Target, an endonuclease from Gammaproteobacteria (possibly a single domain of it): MNWSVYIIIASDHSLYTGITTDICRRWKQHSDGKGGARYFRGRKPTWLAYFEPGHDRSTASRREAEIKKWPKQKKQALLQSDSNQVSQLNGLLPTAT

Starting nanobody (VHH): QVQLQESGGGLVQAGGSLRLSCAASGQTFSLYNMGWFRQAPGKEREFVALINSDGSVPYYADSVQGRFTISRDNAETTVYLQMNSLKPEDTAVYYCAARVALPSIRESDYDYWGQGTQVTVSS

Folding the sequences together gives this model.
């Protein structure tokens, strides 16, 4: 139950969905470009907009796949929903650069 | 604590422009991510635009993308919303809001709010 689903808003305003066991480490990998997703080779991560903890690997993977199929407007609605626990991370991540 | 006061609202013809200002006073402005929200009569308050604390990351609701521009001046402790190509649907009370930590498009994440400024767009 240490897997989380997250969404990052990128510099081109697109929404990147991923999963991780360590959101601080994963953010640094994406931001530094060392070990991060290829998605961020032509665009920068700007801020973490969504955080959904409490998964195992299997449930996180299914949730990620589900979200990736959604149109942008549905992903944006998710950011505003009560399932978004990003406030748990206040003070744990640097602000966008 | 920060106090916010919006200004620059008014009556404008469709296709026109207005520039809203949000003056901040109180504690360190440069720590705050700033947002604009709006509320039309009988509707829920909705996200319009945000800008992060150092001004490097603006973000817009789809309905205003390409027409509105958010900016900030940390030396003047002010946030701006330049509104171009205004439509009757943009008629609302516009609110400035502030939060620390991460930016957000979710209204409930903002701790400090202005009293609002009325924008009316006539056809």
């Amino acid at each position: 139950m240490n897997w989380s689903v997250y969404i990052i808003i990128a510099s081109d305003h697109s929404l990147y969905t991923g999963i991780t066991t360590d959101i601080c480490r994963r953010w640094k990998q994406h931001s530094d470009g060392k070990g991060g997703a290829r998605y961020f080779r032509g665009r920068k991560p700007t801020w973490l907009a969504y955080f959904e903890p409490g998964h195992d690997r299997s449930t996180a993977s299914r949730r990620e796949a589900e979200i990736k199929k959604w149109p942008k407007q549905k992903k944006q609605a998710l950011l505003q929903s009560d399932s978004n626990q990003v406030s748990q991370l206040n003070g744990l991540l640097p602000t966008a650069t | 604590q920060v106090q916010l006061q919006e200004s620059g609202g008014g009556l404008v013809q469709a296709g026109g422009s207005l520039r809203l200002s949000c003056a901040a006073s109180g504690q360190t402005f440069s720590l705050y991510n700033m947002g604009w929200f709006r509320q039309a009569p009988g509707k829920e308050r909705e996200f319009v635009a945000l800008i992060n604390s150092d001004g490097s990351v603006p973000y817009y609701a789809d309905s205003v993308q390409g027409r509105f521009t958010i900016s900030r001046d940390n030396a003047e402790t002010t946030v701006y919303l330049q509104m171009n190509s205004l439509k009757p649907e943009d008629t609302a009370v516009y609110y400035c809001a502030a939060r620390v930590a991460l930016p957000s498009i979710r209204e409930s994440d903002y701790d400090y709010w202005g009293q609002g400024t009325q924008v009316t767009v006539s056809s």

The site comprised target strand residues around Trp47, helical residues including Gln76, Leu79, Gln80 and Val86, and loop residues extending to Thr97. The nanobody's CDR2 lay against the strands, while CDR3 reached target Trp47, Leu79, Gln80 and Asn90. Numbering is sequential along each chain, and residues belong to the nanobody unless assigned to the target. All structures and outcomes were computed, and none was measured in an experiment. Each round altered the incumbent, the best design up to that point, and was compared with it.

In round 1, Ile105Leu in CDR3 lowered computed binding. Leucine rested against target Leu79 and Gln80, as isoleucine had. Elsewhere, framework Phe47 met target Gln80, while Tyr59 gained packing and Tyr60 a backbone hydrogen bond with target Gln76. These added contacts did not explain the decline, and the starting design remained the incumbent.

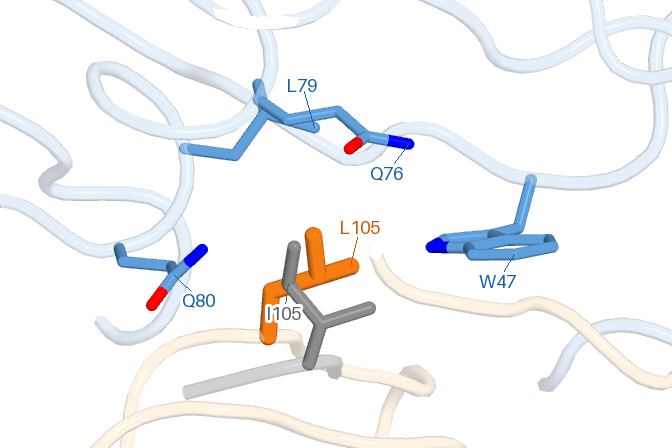
Ile105Leu, with the old side chain in gray, the new one in orange and target Trp47, Gln76, Leu79 and Gln80 in blue. The close-ups each come from a single predicted structure, whose polar contacts are dashed; some don't hold up in repeat predictions, and the text doesn't count them.

Round 2 introduced Leu102Val, also in CDR3, which underperformed in silico. Leucine had only grazed target Leu48, Val86, Asn90 and Pro94, and valine was similarly loose against target Leu48, Val86 and Leu93. The shorter side chain may have filled this largely nonpolar patch less well. Asp109 gained a hydrogen bond to target Ser87, but this did not rescue the variant.

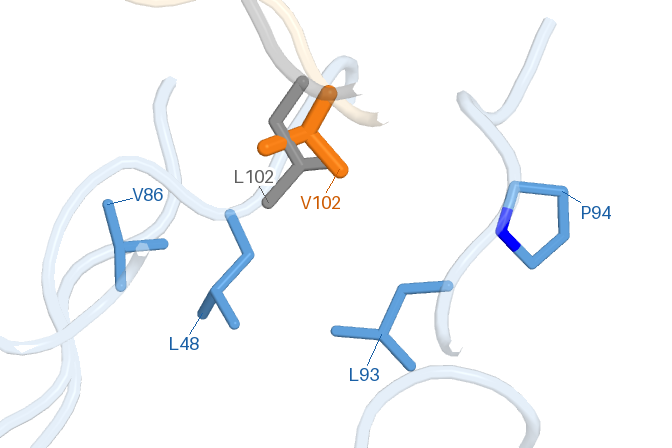
Leu102Val beside target Leu48, Val86, Leu93 and Pro94.

Asp109Glu, in round 3, was predicted to impair binding severely. This CDR3 aspartate had made only glancing contact with target Ser87, yet with glutamate the nanobody could not be placed reliably on the target. Because the charge was conserved, side-chain length may have mattered, although there was no dependable structure to show how.

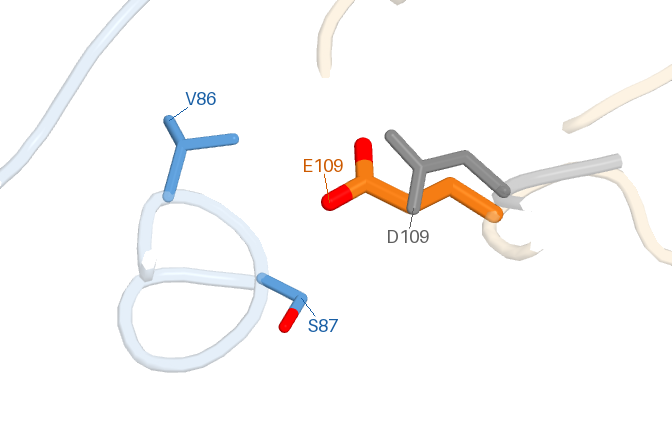
Asp109Glu near target Val86 and Ser87.

Round 4 combined Leu102Phe/Ile105Val, and computed binding fell sharply. Phenylalanine packed against target Leu48 and Leu93, where leucine had been loosely held, and valine kept the contacts with target Leu79 and Gln80. However, Pro103 lost its backbone hydrogen bond to target Trp47, and Tyr59 left target His13. The bulky ring may have displaced the neighboring backbone, but neither change was tested alone.

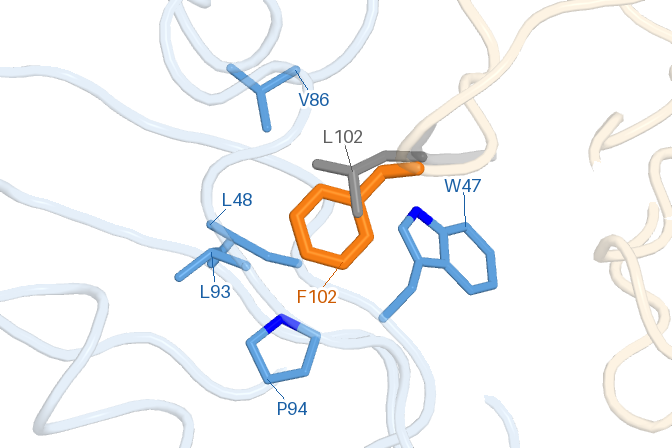
Leu102Phe among target Trp47, Leu48, Val86, Leu93 and Pro94.

In round 5, the CDR2 change Ser56Val underperformed by a wide margin in silico. Serine had hydrogen-bonded to the backbone of target Thr97, whereas valine, which lacks a hydroxyl, found no lasting partner. The backbone bond from Pro103 to target Trp47 also disappeared, suggesting that the disturbance spread beyond CDR2.

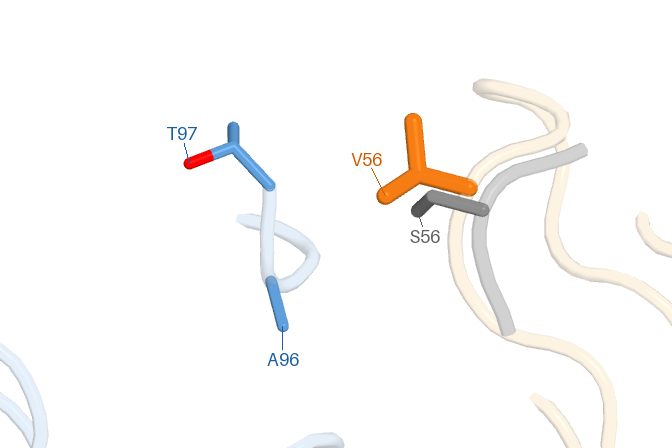
Ser56Val next to target Ala96 and Thr97.

Round 6 tested Ala101Thr in CDR3, and computed binding went down. Threonine retained alanine's packing against target Asn90 and added a hydrogen bond to it, so the contacts alone did not account for the result. One possibility is that a β-branched residue suited the loop's conformation poorly.

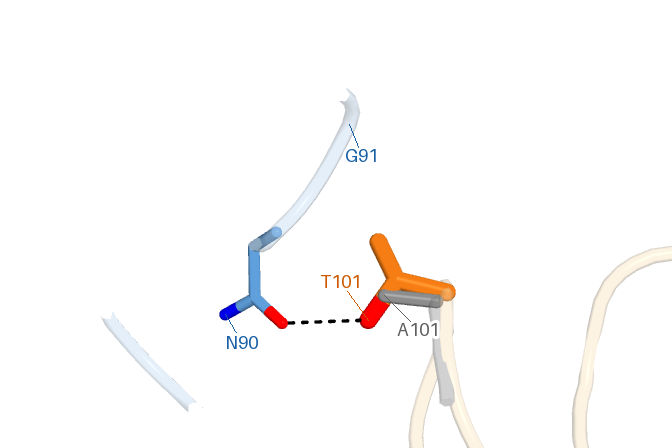
Ala101Thr beside target Asn90 and Gly91.

Round 7 paired Ala101Gly/Leu102Ile, which outperformed the incumbent in silico. Glycine gave up alanine's packing and only brushed target Asn90 and Thr95. Isoleucine, unlike the loosely held leucine, settled against target Val86, Leu89 and Leu93 and made a backbone hydrogen bond to target Asn90. Arg99 and Asp109 also gained hydrogen bonds to target Ser87. Glycine's flexibility may have let the loop seat isoleucine on the hydrophobic patch, although their contributions were not separated. Both changes were carried forward.

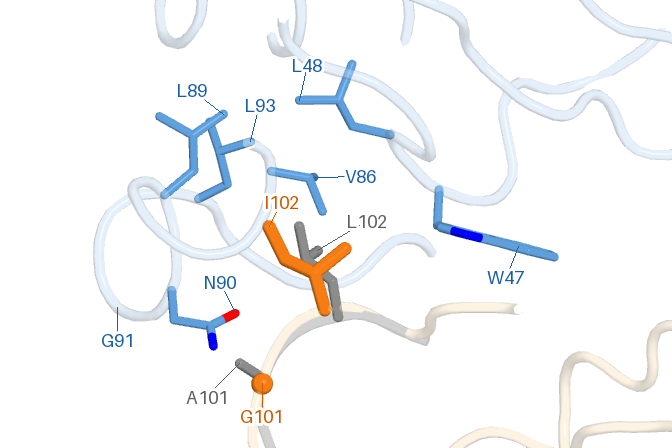
Ala101Gly/Leu102Ile with surrounding target residues, including Val86, Leu89, Asn90 and Leu93.

In round 8, Ser104Arg/Asp109Asn in CDR3 was predicted to impair binding greatly. In the incumbent, Ser104 lay just within reach of target Trp47, and Asp109 hydrogen-bonded to target Ser87. The variant yielded no trustworthy binding geometry. Crowding by arginine, loss of the carboxylate or the overall gain in positive charge could each have been responsible.

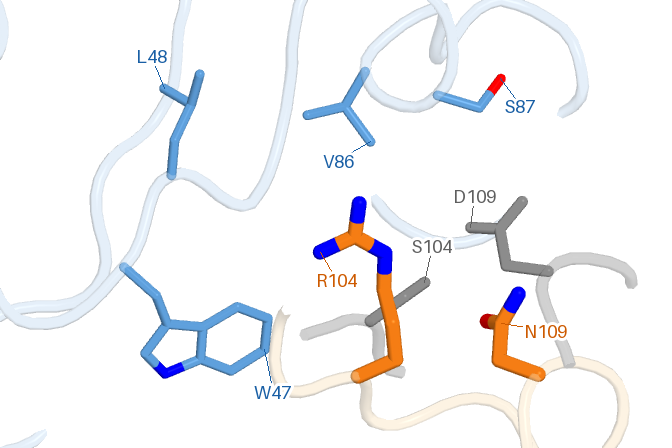
Ser104Arg/Asp109Asn near target Trp47, Leu48, Val86 and Ser87.

Round 9 applied Ile105Leu to the incumbent carrying Gly101 and Ile102, and computed binding went up. Leucine again preserved the packing against target Leu79 and Gln80. Phe47 gained packing and a backbone hydrogen bond with target Gln80, and Tyr60 gained a backbone bond to target Gln76. Arg106 gave up its bond to the backbone of target Ser81 and its packing against target Asn84. The same change had underperformed in round 1, so its value apparently depended on the remodelled CDR3. Leu105 joined the incumbent.

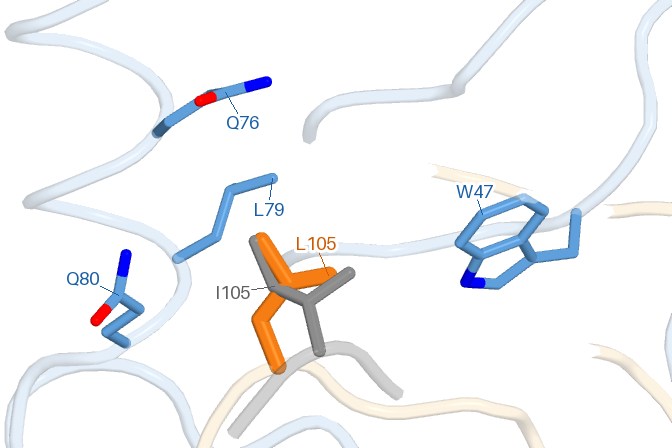
Ile105Leu alongside target Trp47, Gln76, Leu79 and Gln80.

With Tyr59Gln in round 10, computed binding dropped steeply. This CDR2 tyrosine had packed against target Ile9, Trp47 and Gln76 and hydrogen-bonded to the last of these. Glutamine still reached target Ile9 and Trp47 but lost target Gln76. Despite some new packing elsewhere, Val57 parted from target Trp47 and Phe47 lost its bond to target Gln80. A flexible amide was probably a poor substitute for a broad aromatic surface.

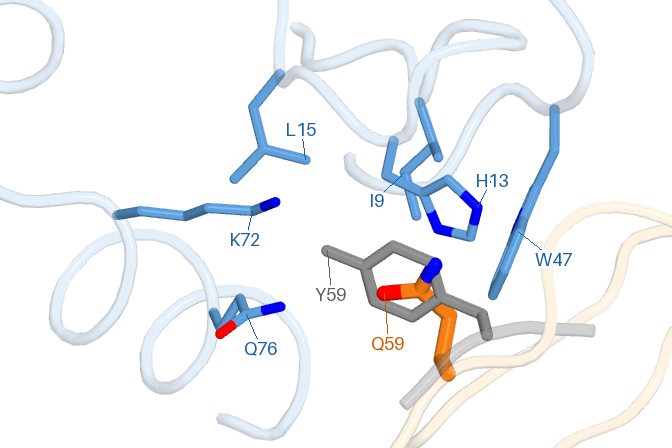
Tyr59Gln among target Ile9, His13, Leu15, Trp47, Lys72 and Gln76.

Round 11 introduced Val57Ser/Pro103Val, which underperformed badly in silico. In CDR2, Val57 had covered target Thr46, Trp47 and Ala96, whereas serine merely skimmed the threonine and tryptophan. In CDR3, Val103 stayed against target Trp47 but lacked proline's backbone hydrogen bond to it and its contact with target Ala96. Both loops thus loosened around the same tryptophan, plausibly through lost nonpolar surface in one and lost rigidity in the other.

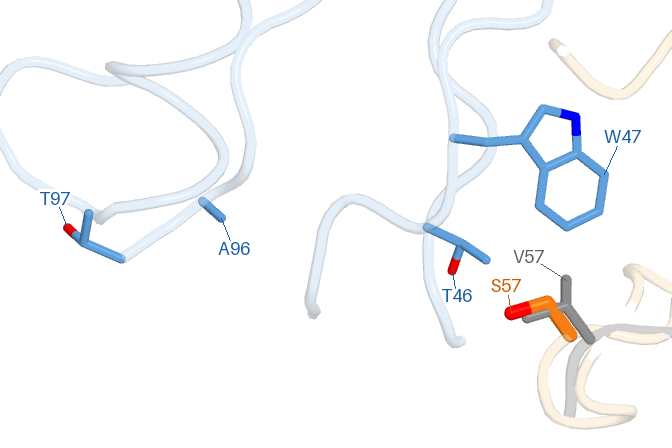
Val57Ser beside target Thr46, Trp47, Ala96 and Thr97.

Ser56Ala, in round 12, was predicted to impair binding markedly. Neither the incumbent's serine nor the alanine held a persistent target contact, so direct interactions did not explain the loss. Nearby, Asn52 and Val57 both left target Ala96, and Arg99 lost its bond to target Ser87, although Ile102 gained packing. Taken with round 5, this suggested that the serine hydroxyl helped shape CDR2.

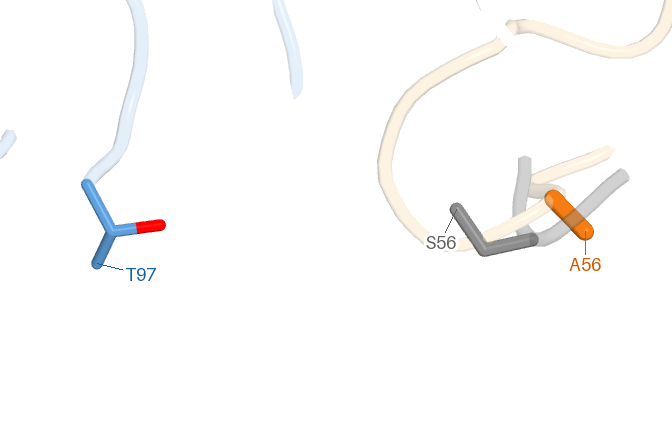
Ser56Ala near target Thr97.

In round 13, Val57Leu/Tyr59Phe left computed binding essentially unchanged. Leucine kept target Thr46 and Ala96 and traded target Trp47 for Thr97. Phenylalanine preserved the ring's packing against target Ile9, Trp47 and Gln76 without the hydrogen bond, and Tyr60 also lost its backbone bond to target Gln76. Nonpolar bulk therefore seemed more important here than the tyrosine hydroxyl, unless the changes offset each other. The incumbent was retained.

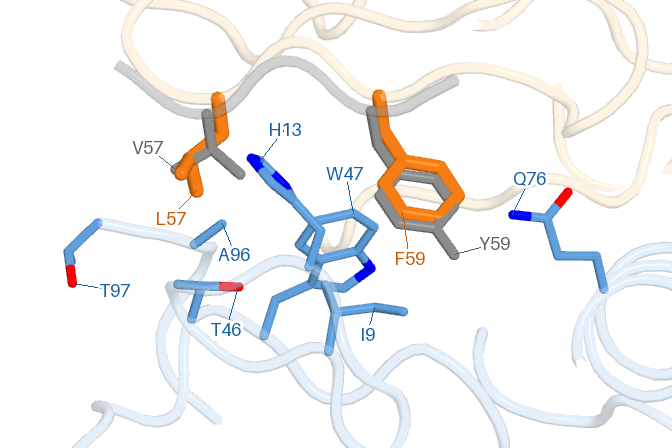
Val57Leu/Tyr59Phe with nearby target residues, including Ile9, Thr46, Trp47, Gln76 and Ala96.

Round 14 tested Val57Ser alone, and computed binding went down sharply. Serine remained against target Trp47 but lost valine's contacts with target Thr46 and Ala96, and Pro103 also separated from target Ala96. A large loss thus required no change at position 103. A small polar side chain presumably could not bridge the target's strand and terminal loop as valine had.

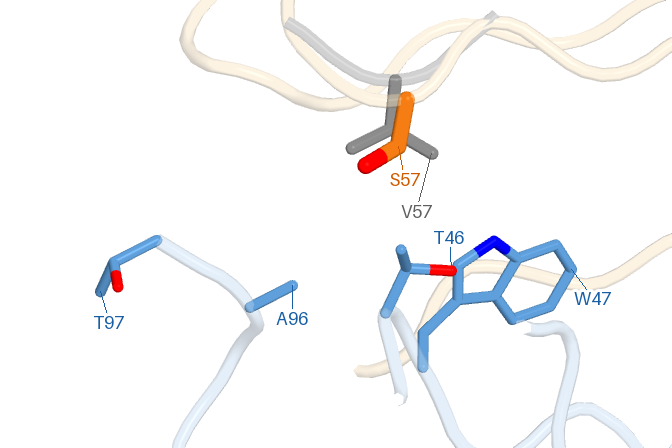
Val57Ser with target Thr46, Trp47, Ala96 and Thr97.

Pro58Ser, the CDR2 change in round 15, underperformed in silico. Proline had scarcely reached target His13, and serine made no stable contact. Asn52 and Val57 lost their packing against target Ala96, and Arg99 its hydrogen bond to target Asn90. Proline may have contributed indirectly, by restricting the backbone between Val57 and Tyr59.

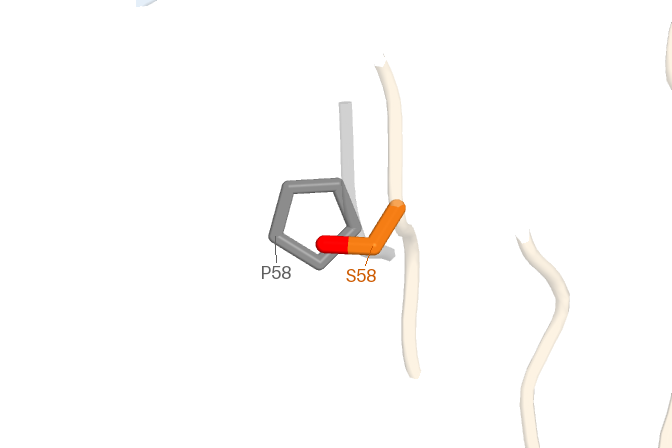
Pro58Ser, with no target residue close enough to be drawn.

Round 16 combined Gly101Leu/Arg106Tyr in CDR3 and was predicted to impair binding severely. Arg106 had packed against target Gln80 and Asp82, formed a salt bridge with that aspartate and hydrogen-bonded to the backbone of target Asn84, while Gly101 had sat lightly by target Asn90 and Thr95. The variant could not be positioned with confidence. Tyrosine cannot supply the charge, and leucine may have crowded the loop, so either change could have been at fault.

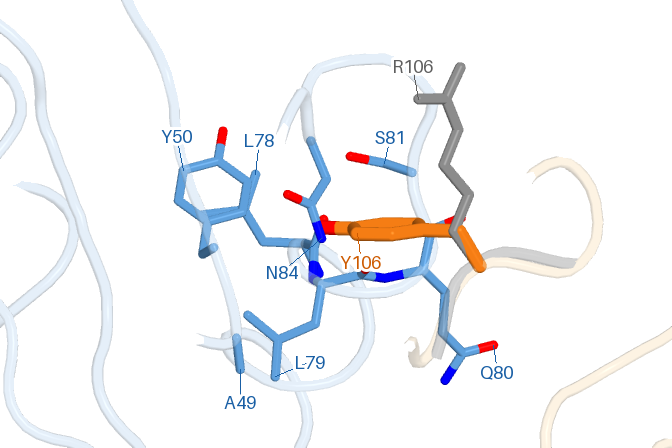
Arg106Tyr, laid onto the earlier design's pose, near target Leu79, Gln80, Ser81 and Asn84.

In round 17, Ser53Asp/Val57Ser in CDR2 lowered computed binding. Ser57 again kept only target Trp47 from among valine's partners. Asp53 came marginally into contact with target Thr95, whereas Ser53 had had no consistent partner. The decline was smaller than with Val57Ser alone, suggesting partial compensation by aspartate, though so faint a contact hardly explained it.

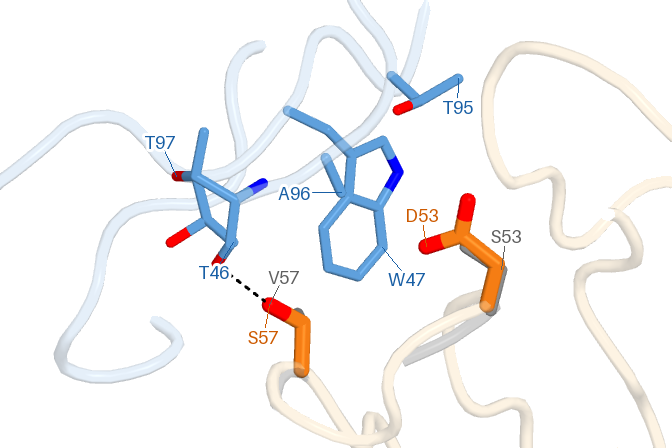
Ser53Asp/Val57Ser beside target Thr46, Trp47, Thr95, Ala96 and Thr97.

Round 18 introduced Tyr59Trp/Arg106Lys, which underperformed the incumbent in silico. Tryptophan extended tyrosine's packing to target His13 and Leu15 but made no hydrogen bond to target Gln76. Lysine lay against target Gln80, Ser81 and Asp82 and kept the bond to the backbone of target Asn84, but formed no salt bridge. Phe47 and Tyr60 also lost their backbone bonds to the target. The lost polar interactions may have outweighed the broader packing, though neither change was isolated.

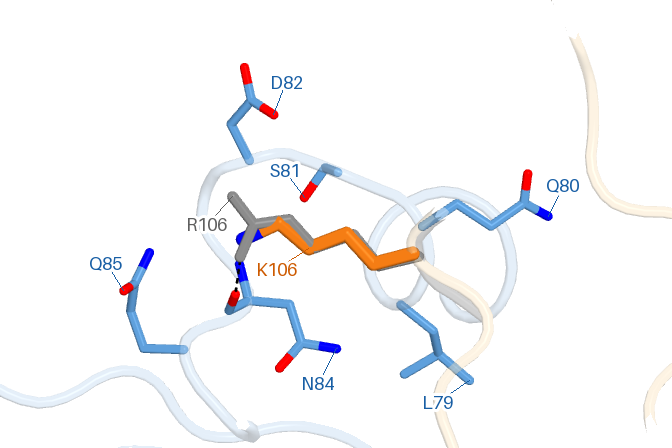
Arg106Lys among target Leu79, Gln80, Ser81, Asp82, Asn84 and Gln85.

With Ile102Leu/Leu105Arg in round 19, computed binding fell far below the incumbent's. Ile102 had rested on target Val86 and Leu89, and Leu105 on target Leu79 and Gln80, but no reliable complex emerged for the variant. Leucine had fitted position 102 only loosely in the starting design, and arginine would bring a charge beside target Leu79, so both changes may have contributed.

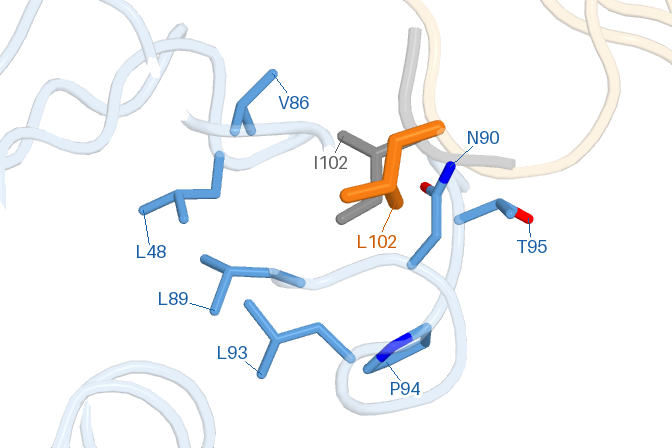
Ile102Leu, laid onto the earlier design's pose, near target Leu48, Val86, Leu89, Asn90 and Leu93.

The best design overall was that of round 9, carrying Ala101Gly/Leu102Ile/Ile105Leu. It outperformed the starting nanobody in silico, and its interface was predicted with moderate confidence.

Final nanobody: QVQLQESGGGLVQAGGSLRLSCAASGQTFSLYNMGWFRQAPGKEREFVALINSDGSVPYYADSVQGRFTISRDNAETTVYLQMNSLKPEDTAVYYCAARVGIPSLRESDYDYWGQGTQVTVSS

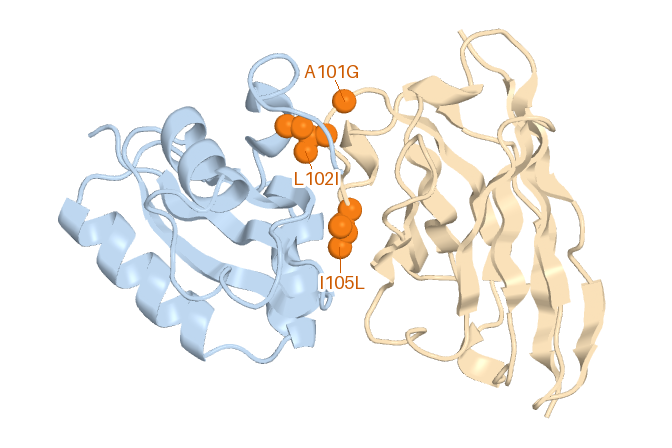
The whole final complex, with the target in pale blue, the nanobody in pale orange and side chains that differ from the start as orange spheres.

Overall, the predictions favored a binder that enclosed target Trp47 between CDR2 and CDR3, using an aliphatic side chain at position 57, a tyrosine or possibly phenylalanine at 59, and Pro103 with its backbone hydrogen bond. Along the target's helical residues, they favored Gly101 together with Ile102 against target Val86 and Leu89 and, only in that background, Leu105 against target Leu79 and Gln80. Polar contacts completed the modelled interface: Arg106 with target Asp82 and Asn84, Arg99 and Asp109 with target Ser87, and the framework backbone with target Gln76 and Gln80.

The predictions disfavored serine at 57, glutamine at 59, glutamate at 109, threonine at 101 and valine at 102, as well as replacement of Ser56 or Pro58, even though these two hardly touched the target in the best design. Paired changes that added bulk or positive charge within positions 101 to 105, or replaced Arg106, also fared poorly. Added contacts alone were an unreliable guide, and computed binding rose only with modest changes in CDR3 side-chain shape.